# A nanobody against a helical face of a Holdemanella relaxase

The site on this relaxase/mobilization nuclease domain protein from Holdemanella poses a mixed chemical problem. Its helices are crowded with lysines and arginines, yet they also expose aromatic rings. A binder has to accommodate positive charge and bury hydrophobic surface with the same few loops.

Target sequence: MDDLLDKHMNGLLDQRKYLYSRSYKEKDLIAKAKLFKEAKALTPDIKVLRSQIKSLDYIRKRSSKYREYNKQLEQKRNLDKQRA

Starting nanobody: QVQLVESGGGSVQAGGSLRLSCAASGQTSDIEAHGWFRQAPGKEREGVAALFWVIGRSYYADSVKGRFTVSLDNAKNTVYLQMNSLKPEDTALYYCAAADDPPLMAFEVEGYDYWGQGTQVTVSA

Modelled complex:
């Protein structure tokens, strides 16, 4: 799932880069302004995707930590039973 | 949200060099443009150098071309302004700026989203 979100974000980044590059080279002021606005309009989607990728990474790290903690608790319970 | 902190200002004799630093913190992954501006007393804030990451271009004011170089260290989230062959006319409060989208014009003040507090550069004759 991270790979798909990363690919989508990178696709938008490449598209925005292309549109900005075209905009700065464009001689026609109306076409230039249109390309610039189209490039800028991708930024909110890029920000959302970047935030989602960060949130998923955070959740995965916490989930791994939670699973490890539960393994340690179970091991301690088993040791306590053996001693009793 | 992004915070910018300039450093490296000071006093230097004409012909000398200084390197300004601009450390960025916060949501720095979204930044696509950086700018350096300066303001002398009684004058309007003017653009000095800009770096547009999105298109890989650097821009310089004519008055500093060949003397100043803007660069970025991604690992440190720090932008530098290397200032060589300094002149008394370079004396000003220097500001670093950043934006999530590059402005259409490199030195369009209103196109930059985030600003530092400034660092003073004083060049004596």
């Amino acid at each position: 799932m991270d790979d798909l979100l990363d690919k989508h974000m990178n696709g938008l980044l490449d598209q925005r880069k292309y549109l900005y590059s075209r905009s700065y080279k464009e001689k026609d002021l109306i076409a230039k302004a249109k390309l610039f606005k189209e490039a800028k309009a991708l930024t909110p989607d890029i920000k959302v995707l970047r935030s989602q990728i960060k949130s998923l990474d955070y959740i995965r790290k916490r989930s791994s930590k939670y699973r490890e903690y539960n393994k340690q608790l179970e091991q301690k319970r088993n040791l306590d039973k053996q001693r009793a | 949200q992004v915070q910018l902190v300039e450093s490296g200002g000071g006093s230097v004799q004409a012909g000398g060099s200084l390197r300004l630093s601009c450390a960025a913190s916060g949501q720095t992954s979204d930044i696509e443009a950086h700018g350096w501006f300066r303001q002398a007393p009684g004058k309007e804030r003017e653009g000095v150098a800009a770096l547009f990451w999105v298109i890989g271009r650097s821009y310089y004011a004519d008055s500093v071309k060949g003397r100043f170089t803007v660069s970025l260290d991604n690992a440190k989230n720090t932008v530098y302004l290397q200032m060589n062959s300094l002149k008394p006319e370079d004396t000003a409060l220097y500001y670093c700026a950043a934006a999530d989208d590059p402005p259409l014009m490199a030195f369009e003040v209103e196109g930059y989203d985030y600003w530092g507090q400034g660092t003073q550069v004083t060049v004596s004759a």

Residues are numbered sequentially along each chain, with no antibody numbering scheme. Nothing is measured in the lab: both the structures and the verdict on each mutant are computed. Each mutant is made from, and compared with, the incumbent, the best design so far.

## The CDR3 loop and its CDR2 neighbor

The first mutant takes aspartate 100 to tyrosine, aspartate 101 to glycine and leucine 104 to valine, and is predicted to be very harmful. In the starting design, Asp100 forms a salt bridge with target Lys47, and Leu104 rests on target Lys32 and Phe36. Asp101 pairs with target Arg16, hydrogen-bonds to Tyr20 and Thr43, and lies against Lys40. The mutant has no reliable pose. Removing two carboxylates from such a basic site is a plausible cause, though the shorter valine could contribute.

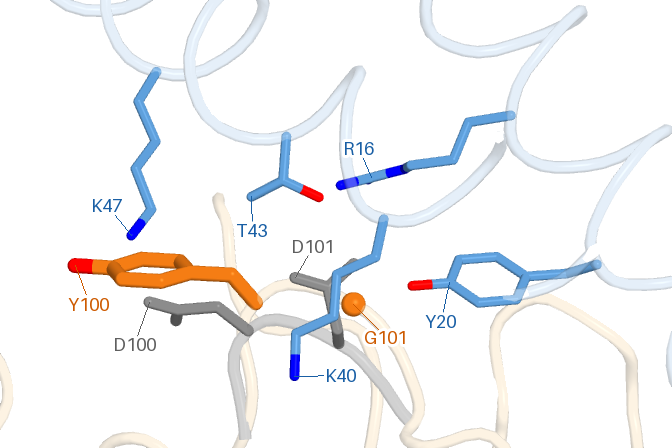
Aspartate 100 to tyrosine and aspartate 101 to glycine, with old side chains gray, new ones orange, and target Arg16, Tyr20, Lys40, Thr43 and Lys47 blue. The close-ups each come from a single predicted structure, whose polar contacts are dashed; a bond that most other predictions lack is treated as absent in the text.

Alanine 106 to proline, on its own, is predicted to be helpful, and this mutant becomes the incumbent. Neither residue makes a lasting contact with the target, so contacts do not explain the gain. Proline restricts backbone rotation and may steady CDR3 in a useful shape.

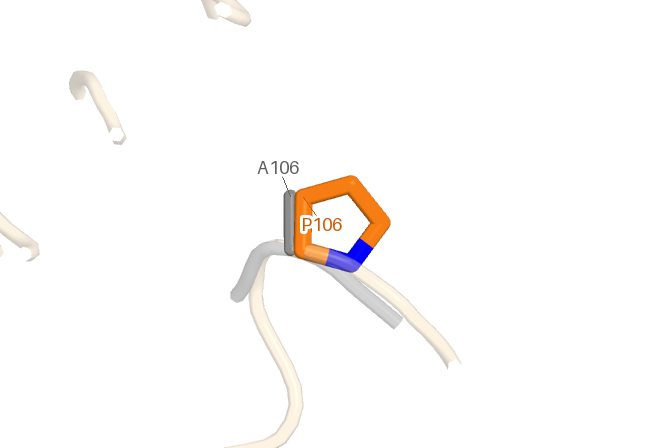
Alanine 106 to proline, with no target residue near enough to be drawn.

Combining phenylalanine 52 to leucine, aspartate 101 to asparagine and proline 102 to leucine is predicted to do serious harm. The incumbent's Phe52 sits against target Tyr24, and its Pro102 touches both Tyr20 and Tyr24. Asparagine keeps the size of Asp101 but lacks its charge. With no dependable pose for the mutant, the damage cannot be divided among the three.

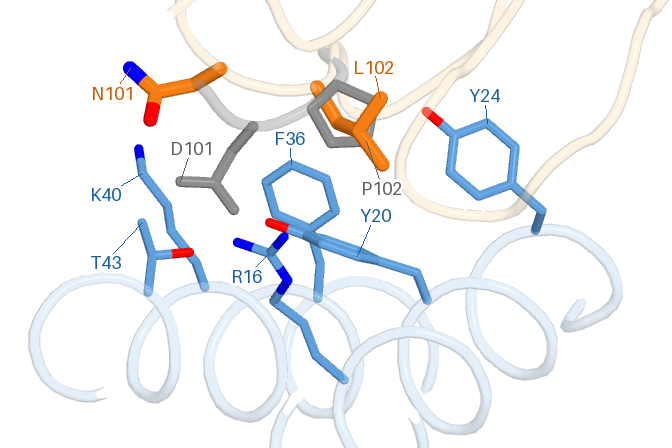
Aspartate 101 to asparagine and proline 102 to leucine, near target Arg16, Tyr20, Tyr24 and Thr43.

Aspartate 101 to asparagine and proline 102 to leucine return, now with methionine 105 to glutamate, and the prediction is again very harmful. The binder's Met105 has no steady partner to lose, and Phe52 is intact, yet the pose is still unresolved. Suspicion falls on the shared pair, which alters both the charge and the stiffness of this stretch of CDR3.

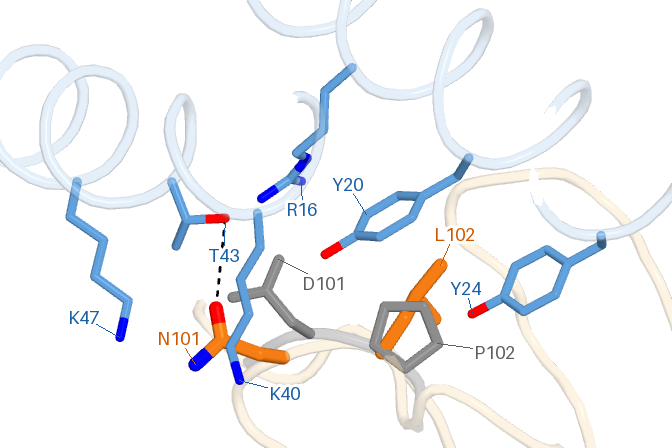
Aspartate 101 to asparagine and proline 102 to leucine, among target Arg16, Tyr20, Tyr24, Lys40 and Lys47.

Phenylalanine 52 to isoleucine, aspartate 100 to isoleucine and proline 103 to serine are together predicted to be strongly harmful. Ile52 still meets target Tyr24, and Ser103 preserves the backbone hydrogen bond to it. Ile100, however, only grazes target Lys47, with no salt bridge. The binder's Asp101 also loses its packing against target Tyr20, and Pro102 comes away from Tyr24, suggesting that the loop shifts beyond the replaced positions.

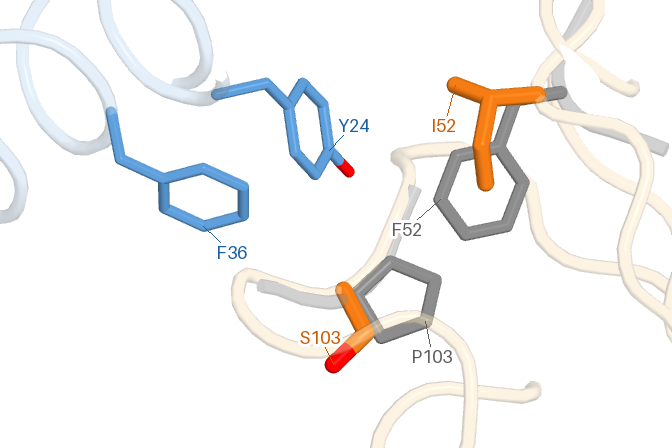
Proline 103 to serine and phenylalanine 52 to isoleucine, with target Tyr24 and Phe36.

## CDR1 and the loops around the tyrosines

The next mutant changes serine 29 to asparagine, aspartate 30 to glutamate and proline 102 to methionine. It is predicted to be very harmful. In the incumbent's CDR1, Ser29 makes a backbone hydrogen bond to target Arg50, while Asp30 forms a salt bridge with that arginine and touches Lys47. No trustworthy pose emerges. Glutamate retains the charge, so its extra length, the new amide at 29 or the flexible methionine beside the target's tyrosines may be responsible.

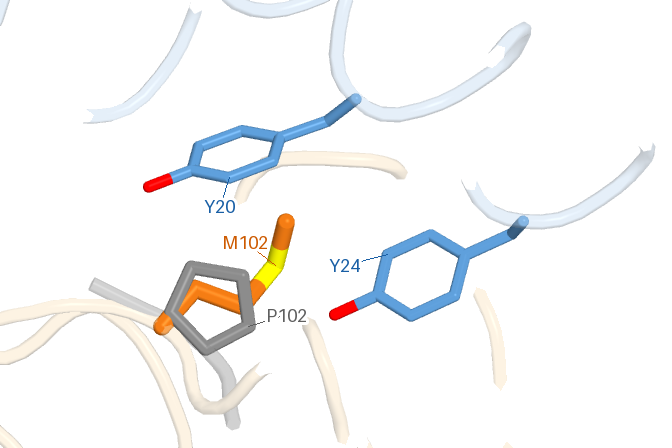
Proline 102 to methionine, beside target Tyr20 and Tyr24.

For aspartate 30 to alanine, valine 54 to proline and proline 103 to lysine, the predicted effect is also severely harmful. Alanine cannot pair with target Arg50. Proline could distort CDR2 where Val54 contacts target Lys17 and Tyr20, and Lys103 brings positive charge to an already positive surface. Any of these might explain why the complex has no well-defined arrangement.

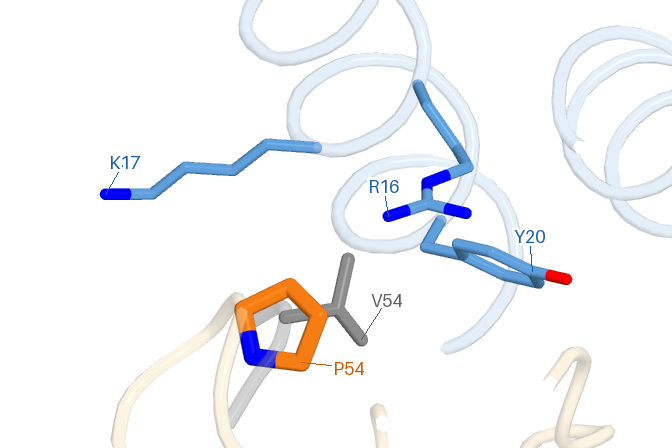
Valine 54 to proline, laid onto the earlier design's pose near target Arg16, Lys17 and Tyr20.

Serine 29 to proline, aspartate 30 to threonine and proline 102 to arginine make a mutant that is predicted to be highly harmful. Threonine gives up the salt bridge to target Arg50, and arginine puts a long, charged chain where a compact ring met target Tyr20 and Tyr24. The binder becomes more positive, which probably suits this site poorly, but there is no credible pose to inspect.

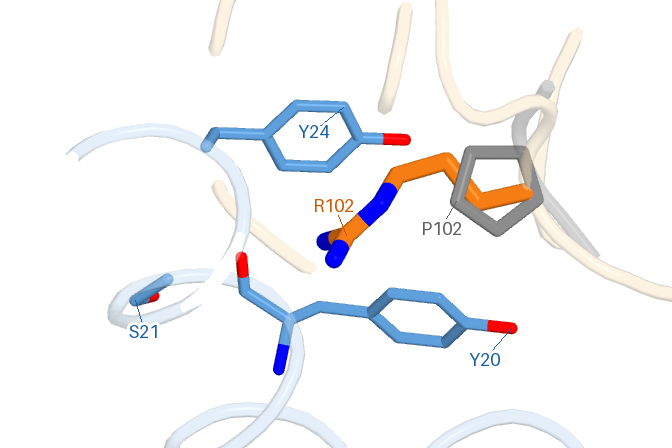
Proline 102 to arginine, laid onto the earlier design's pose beside target Tyr20, Ser21 and Tyr24.

Serine 29 to aspartate, leucine 104 to tyrosine and methionine 105 to glutamate are jointly predicted to be helpful, and all three pass into the new incumbent. Asp29 loses the backbone hydrogen bond to target Arg50 but stays against it and gains a salt bridge to Lys54. Tyr104 covers target Lys32 and Phe36, as leucine did, and Glu105 has no steady partner. The binder's Pro102 gains a backbone hydrogen bond to target Tyr24. Added negative charge and a broader ring both make chemical sense here, though their contributions cannot be separated.

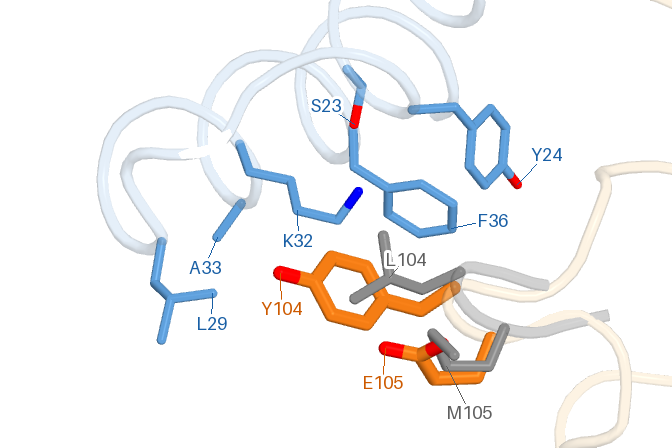
Leucine 104 to tyrosine and methionine 105 to glutamate, near target Tyr24, Leu29, Lys32, Ala33 and Phe36.

## The surface of target Tyr20 and Tyr24

Proline 102 to leucine, tried alone, is predicted to be very harmful. Leucine still touches both target tyrosines but loses the backbone hydrogen bond to Tyr24. In CDR2, Val54 pulls away from target Tyr20, and Ile55 from Tyr20 and Ser21. New salt bridges, from the binder's Glu32 to target Arg50 and from Asp101 to target Lys40, do not compensate. In these surroundings, the larger side chain seems to disturb how the neighboring loop sits.

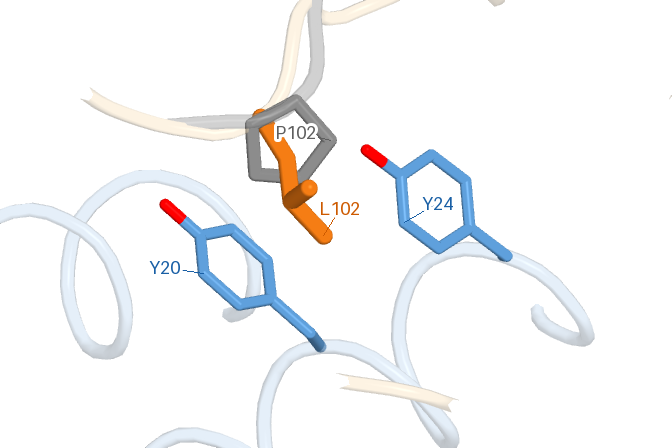
Proline 102 to leucine, against target Tyr20 and Tyr24.

Serine 58 to threonine, with aspartate 101 to asparagine and proline 102 to leucine, is likewise predicted to cause major harm. Leu102 alone leaves a recognizable pose, whereas this mutant has none. Since the binder's Ser58 makes no regular contact, the likelier reason for that difference is the loss of Asp101, whose carboxylate lies among target Arg16, Tyr20, Lys40 and Thr43.

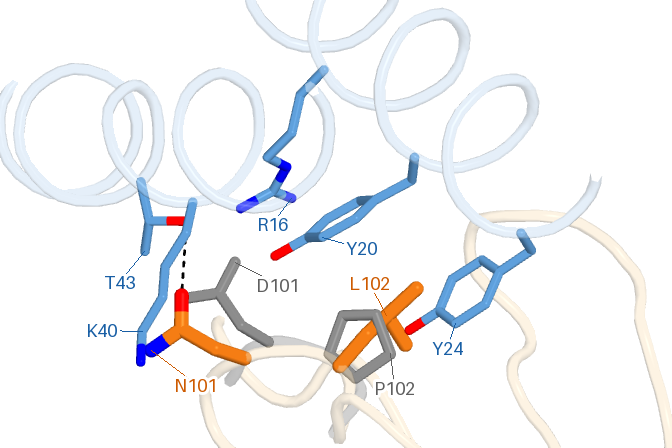
Aspartate 101 to asparagine and proline 102 to leucine, with target Arg16, Tyr20, Tyr24, Lys40 and Thr43.

Glutamate 32 to isoleucine, phenylalanine 52 to leucine and proline 102 to leucine come next. The set is predicted to be helpful and is carried forward as the incumbent. Ile32 gives up a salt bridge to target Arg16 but lies against both Arg16 and Tyr20. Leu52 stays on target Tyr24, and Leu102 touches both tyrosines without the backbone hydrogen bond. The binder's Tyr59 and Pro106 now reach target Tyr24, and Tyr104 reaches target Ala33, although Val54 leaves Tyr20.

Because Leu102 alone is harmful, the gain must depend on one or both of its companions. A smaller residue at 52 may make room, while Ile32 may extend the hydrophobic cover over target Tyr20.

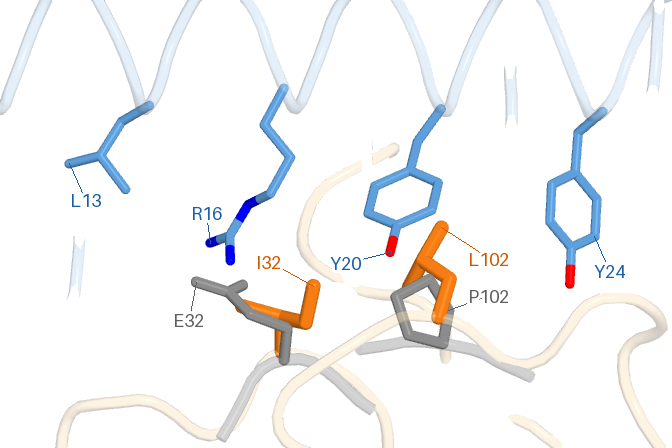
Proline 102 to leucine and glutamate 32 to isoleucine, near target Leu13, Arg16, Tyr20 and Tyr24.

## The basic edge and the aromatic patches

Changing aspartate 30 to glutamate, tyrosine 59 to valine and aspartate 100 to glutamine is predicted to be harmful. Glu30 remains against target Lys47 and Arg50, but the salt bridge to Arg50 is gone, so keeping the charge does not guarantee keeping the pair. Gln100 offers target Lys47 a hydrogen bond in place of a salt bridge, and Val59 no longer holds contact with target Tyr24. Each change could account for some of the decline.

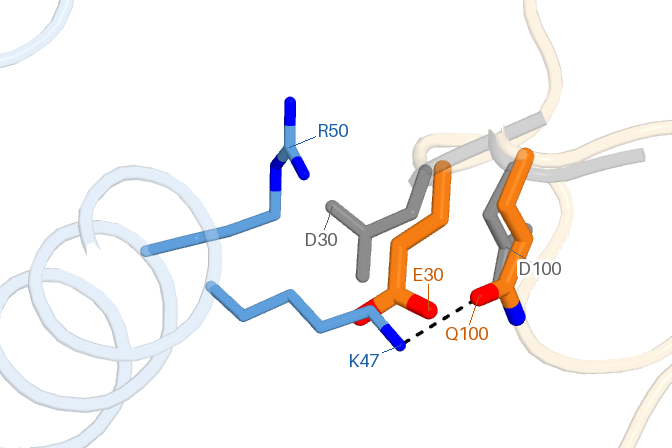
Aspartate 30 to glutamate and aspartate 100 to glutamine, facing target Lys47 and Arg50.

A mutant with isoleucine 55 to arginine, leucine 102 to tryptophan and glutamate 105 to phenylalanine is predicted to be very harmful. The incumbent's Ile55 fits against target Tyr20, Ser21 and Tyr24, Leu102 shares those tyrosines, and Glu105 only brushes target Tyr24 and Lys32. All three replacements add bulk, and two make the binder more positive. Crowding and repulsion are reasonable guesses, since the mutant cannot be placed reliably.

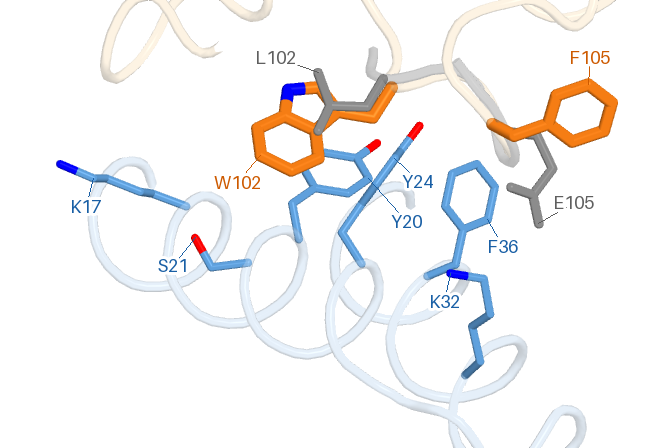
Leucine 102 to tryptophan and glutamate 105 to phenylalanine, laid onto the earlier design's pose near target Tyr20, Tyr24, Lys32 and Phe36.

The single replacement tyrosine 104 to asparagine is predicted to be harmful. The tyrosine ring spans target Lys32, Ala33 and Phe36, whereas asparagine keeps only Phe36. This patch appears to reward a broad side chain that can cover the lysine's hydrocarbon stem as well as the aromatic ring.

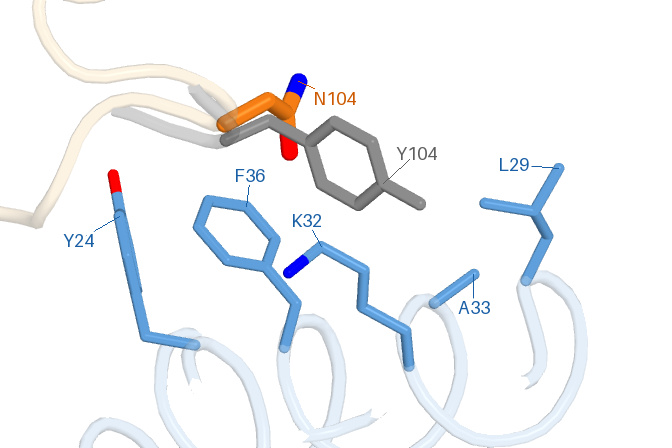
Tyrosine 104 to asparagine, beside target Tyr24, Leu29, Lys32, Ala33 and Phe36.

Leucine 102 to phenylalanine, also alone, is predicted to do substantial harm. The ring contacts both target tyrosines, but the binder's Ile32 and Ile55 both lose target Tyr20. A salt bridge from Asp101 to target Lys40 and a backbone hydrogen bond from Tyr104 to target Tyr24 appear without rescuing it. Phenylalanine probably takes up space that its neighbors need.

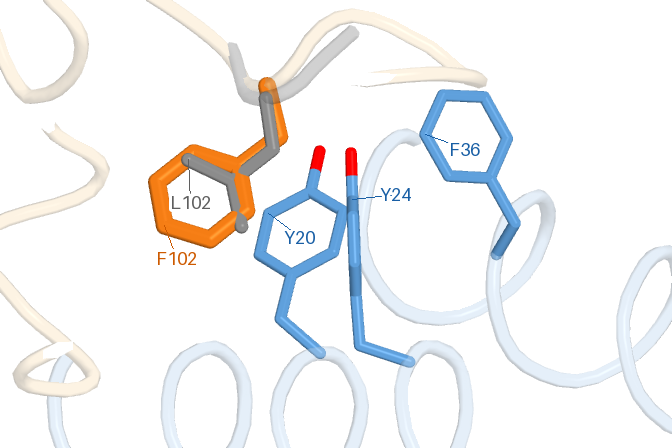
Leucine 102 to phenylalanine, with target Tyr20, Tyr24 and Phe36.

With aspartate 29 to serine, isoleucine 32 to asparagine and tyrosine 104 to leucine, the prediction is very harmful. Ser29 loses the salt bridge to target Lys54 and hardly reaches Arg50. Asn32 hydrogen-bonds to target Arg16 but leaves Tyr20, and Leu104 retains only target Phe36. The binder's Asp30 and Asp100 also lose their packing against target Arg50 and Lys47, respectively. The interface seems to loosen throughout, with no single replacement clearly to blame.

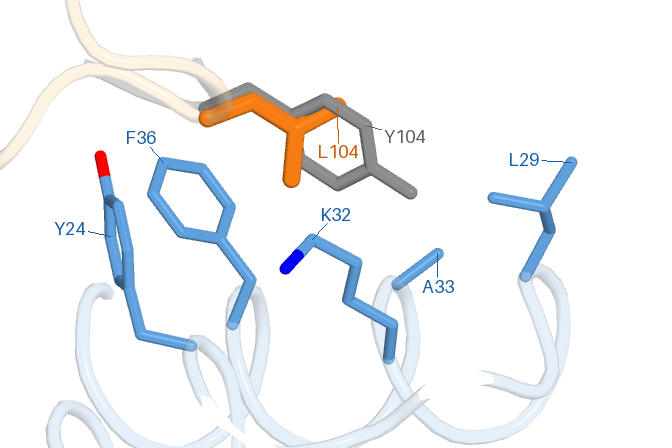
Tyrosine 104 to leucine, near target Tyr24, Leu29, Lys32, Ala33 and Phe36.

## The whole interface

The best design is the incumbent established by the twelfth mutant. It differs from the start by Asp29, Ile32, Leu52, Leu102, Tyr104, Glu105 and Pro106, and is predicted to be far better, with a confidently modelled interface.

Final nanobody: QVQLVESGGGSVQAGGSLRLSCAASGQTDDIIAHGWFRQAPGKEREGVAALLWVIGRSYYADSVKGRFTVSLDNAKNTVYLQMNSLKPEDTALYYCAAADDLPYEPFEVEGYDYWGQGTQVTVSA

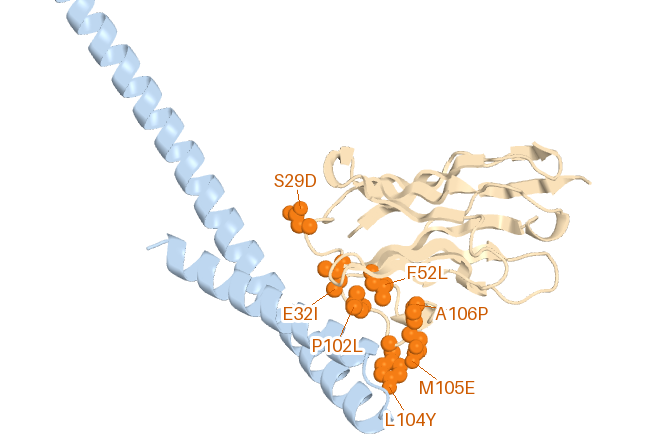
The whole final complex, with the target pale blue, the binder pale orange and side chains that differ from the start as orange spheres.

The predictions favor short acidic side chains along the target's basic edge: binder Asp29 for Lys54, Asp30 for Arg50 and Asp100 for Lys47. They also favor keeping Asp101, which hydrogen-bonds to target Tyr20 and Thr43. Every mutant lacking it loses a defined pose, although it is never replaced alone.

Around target Tyr20 and Tyr24, they favor a fitted hydrophobic surface made of the binder's Ile32, Leu52, Ile55, Tyr59, Leu102 and Pro106, with the backbone of Pro103 hydrogen-bonded to Tyr24. Leucine at 102 is favored only in company with the replacements at 32 and 52. Target Lys32, Ala33 and Phe36 are best covered by a broad ring, the binder's Tyr104.

The changes to avoid, on these predictions, are an aromatic ring at binder position 102, a small polar residue at 104 and, judging from combined replacements, removing the aspartates or adding positive charge. Above all, a new salt bridge is not expected to make up for disturbed packing on the target's tyrosines.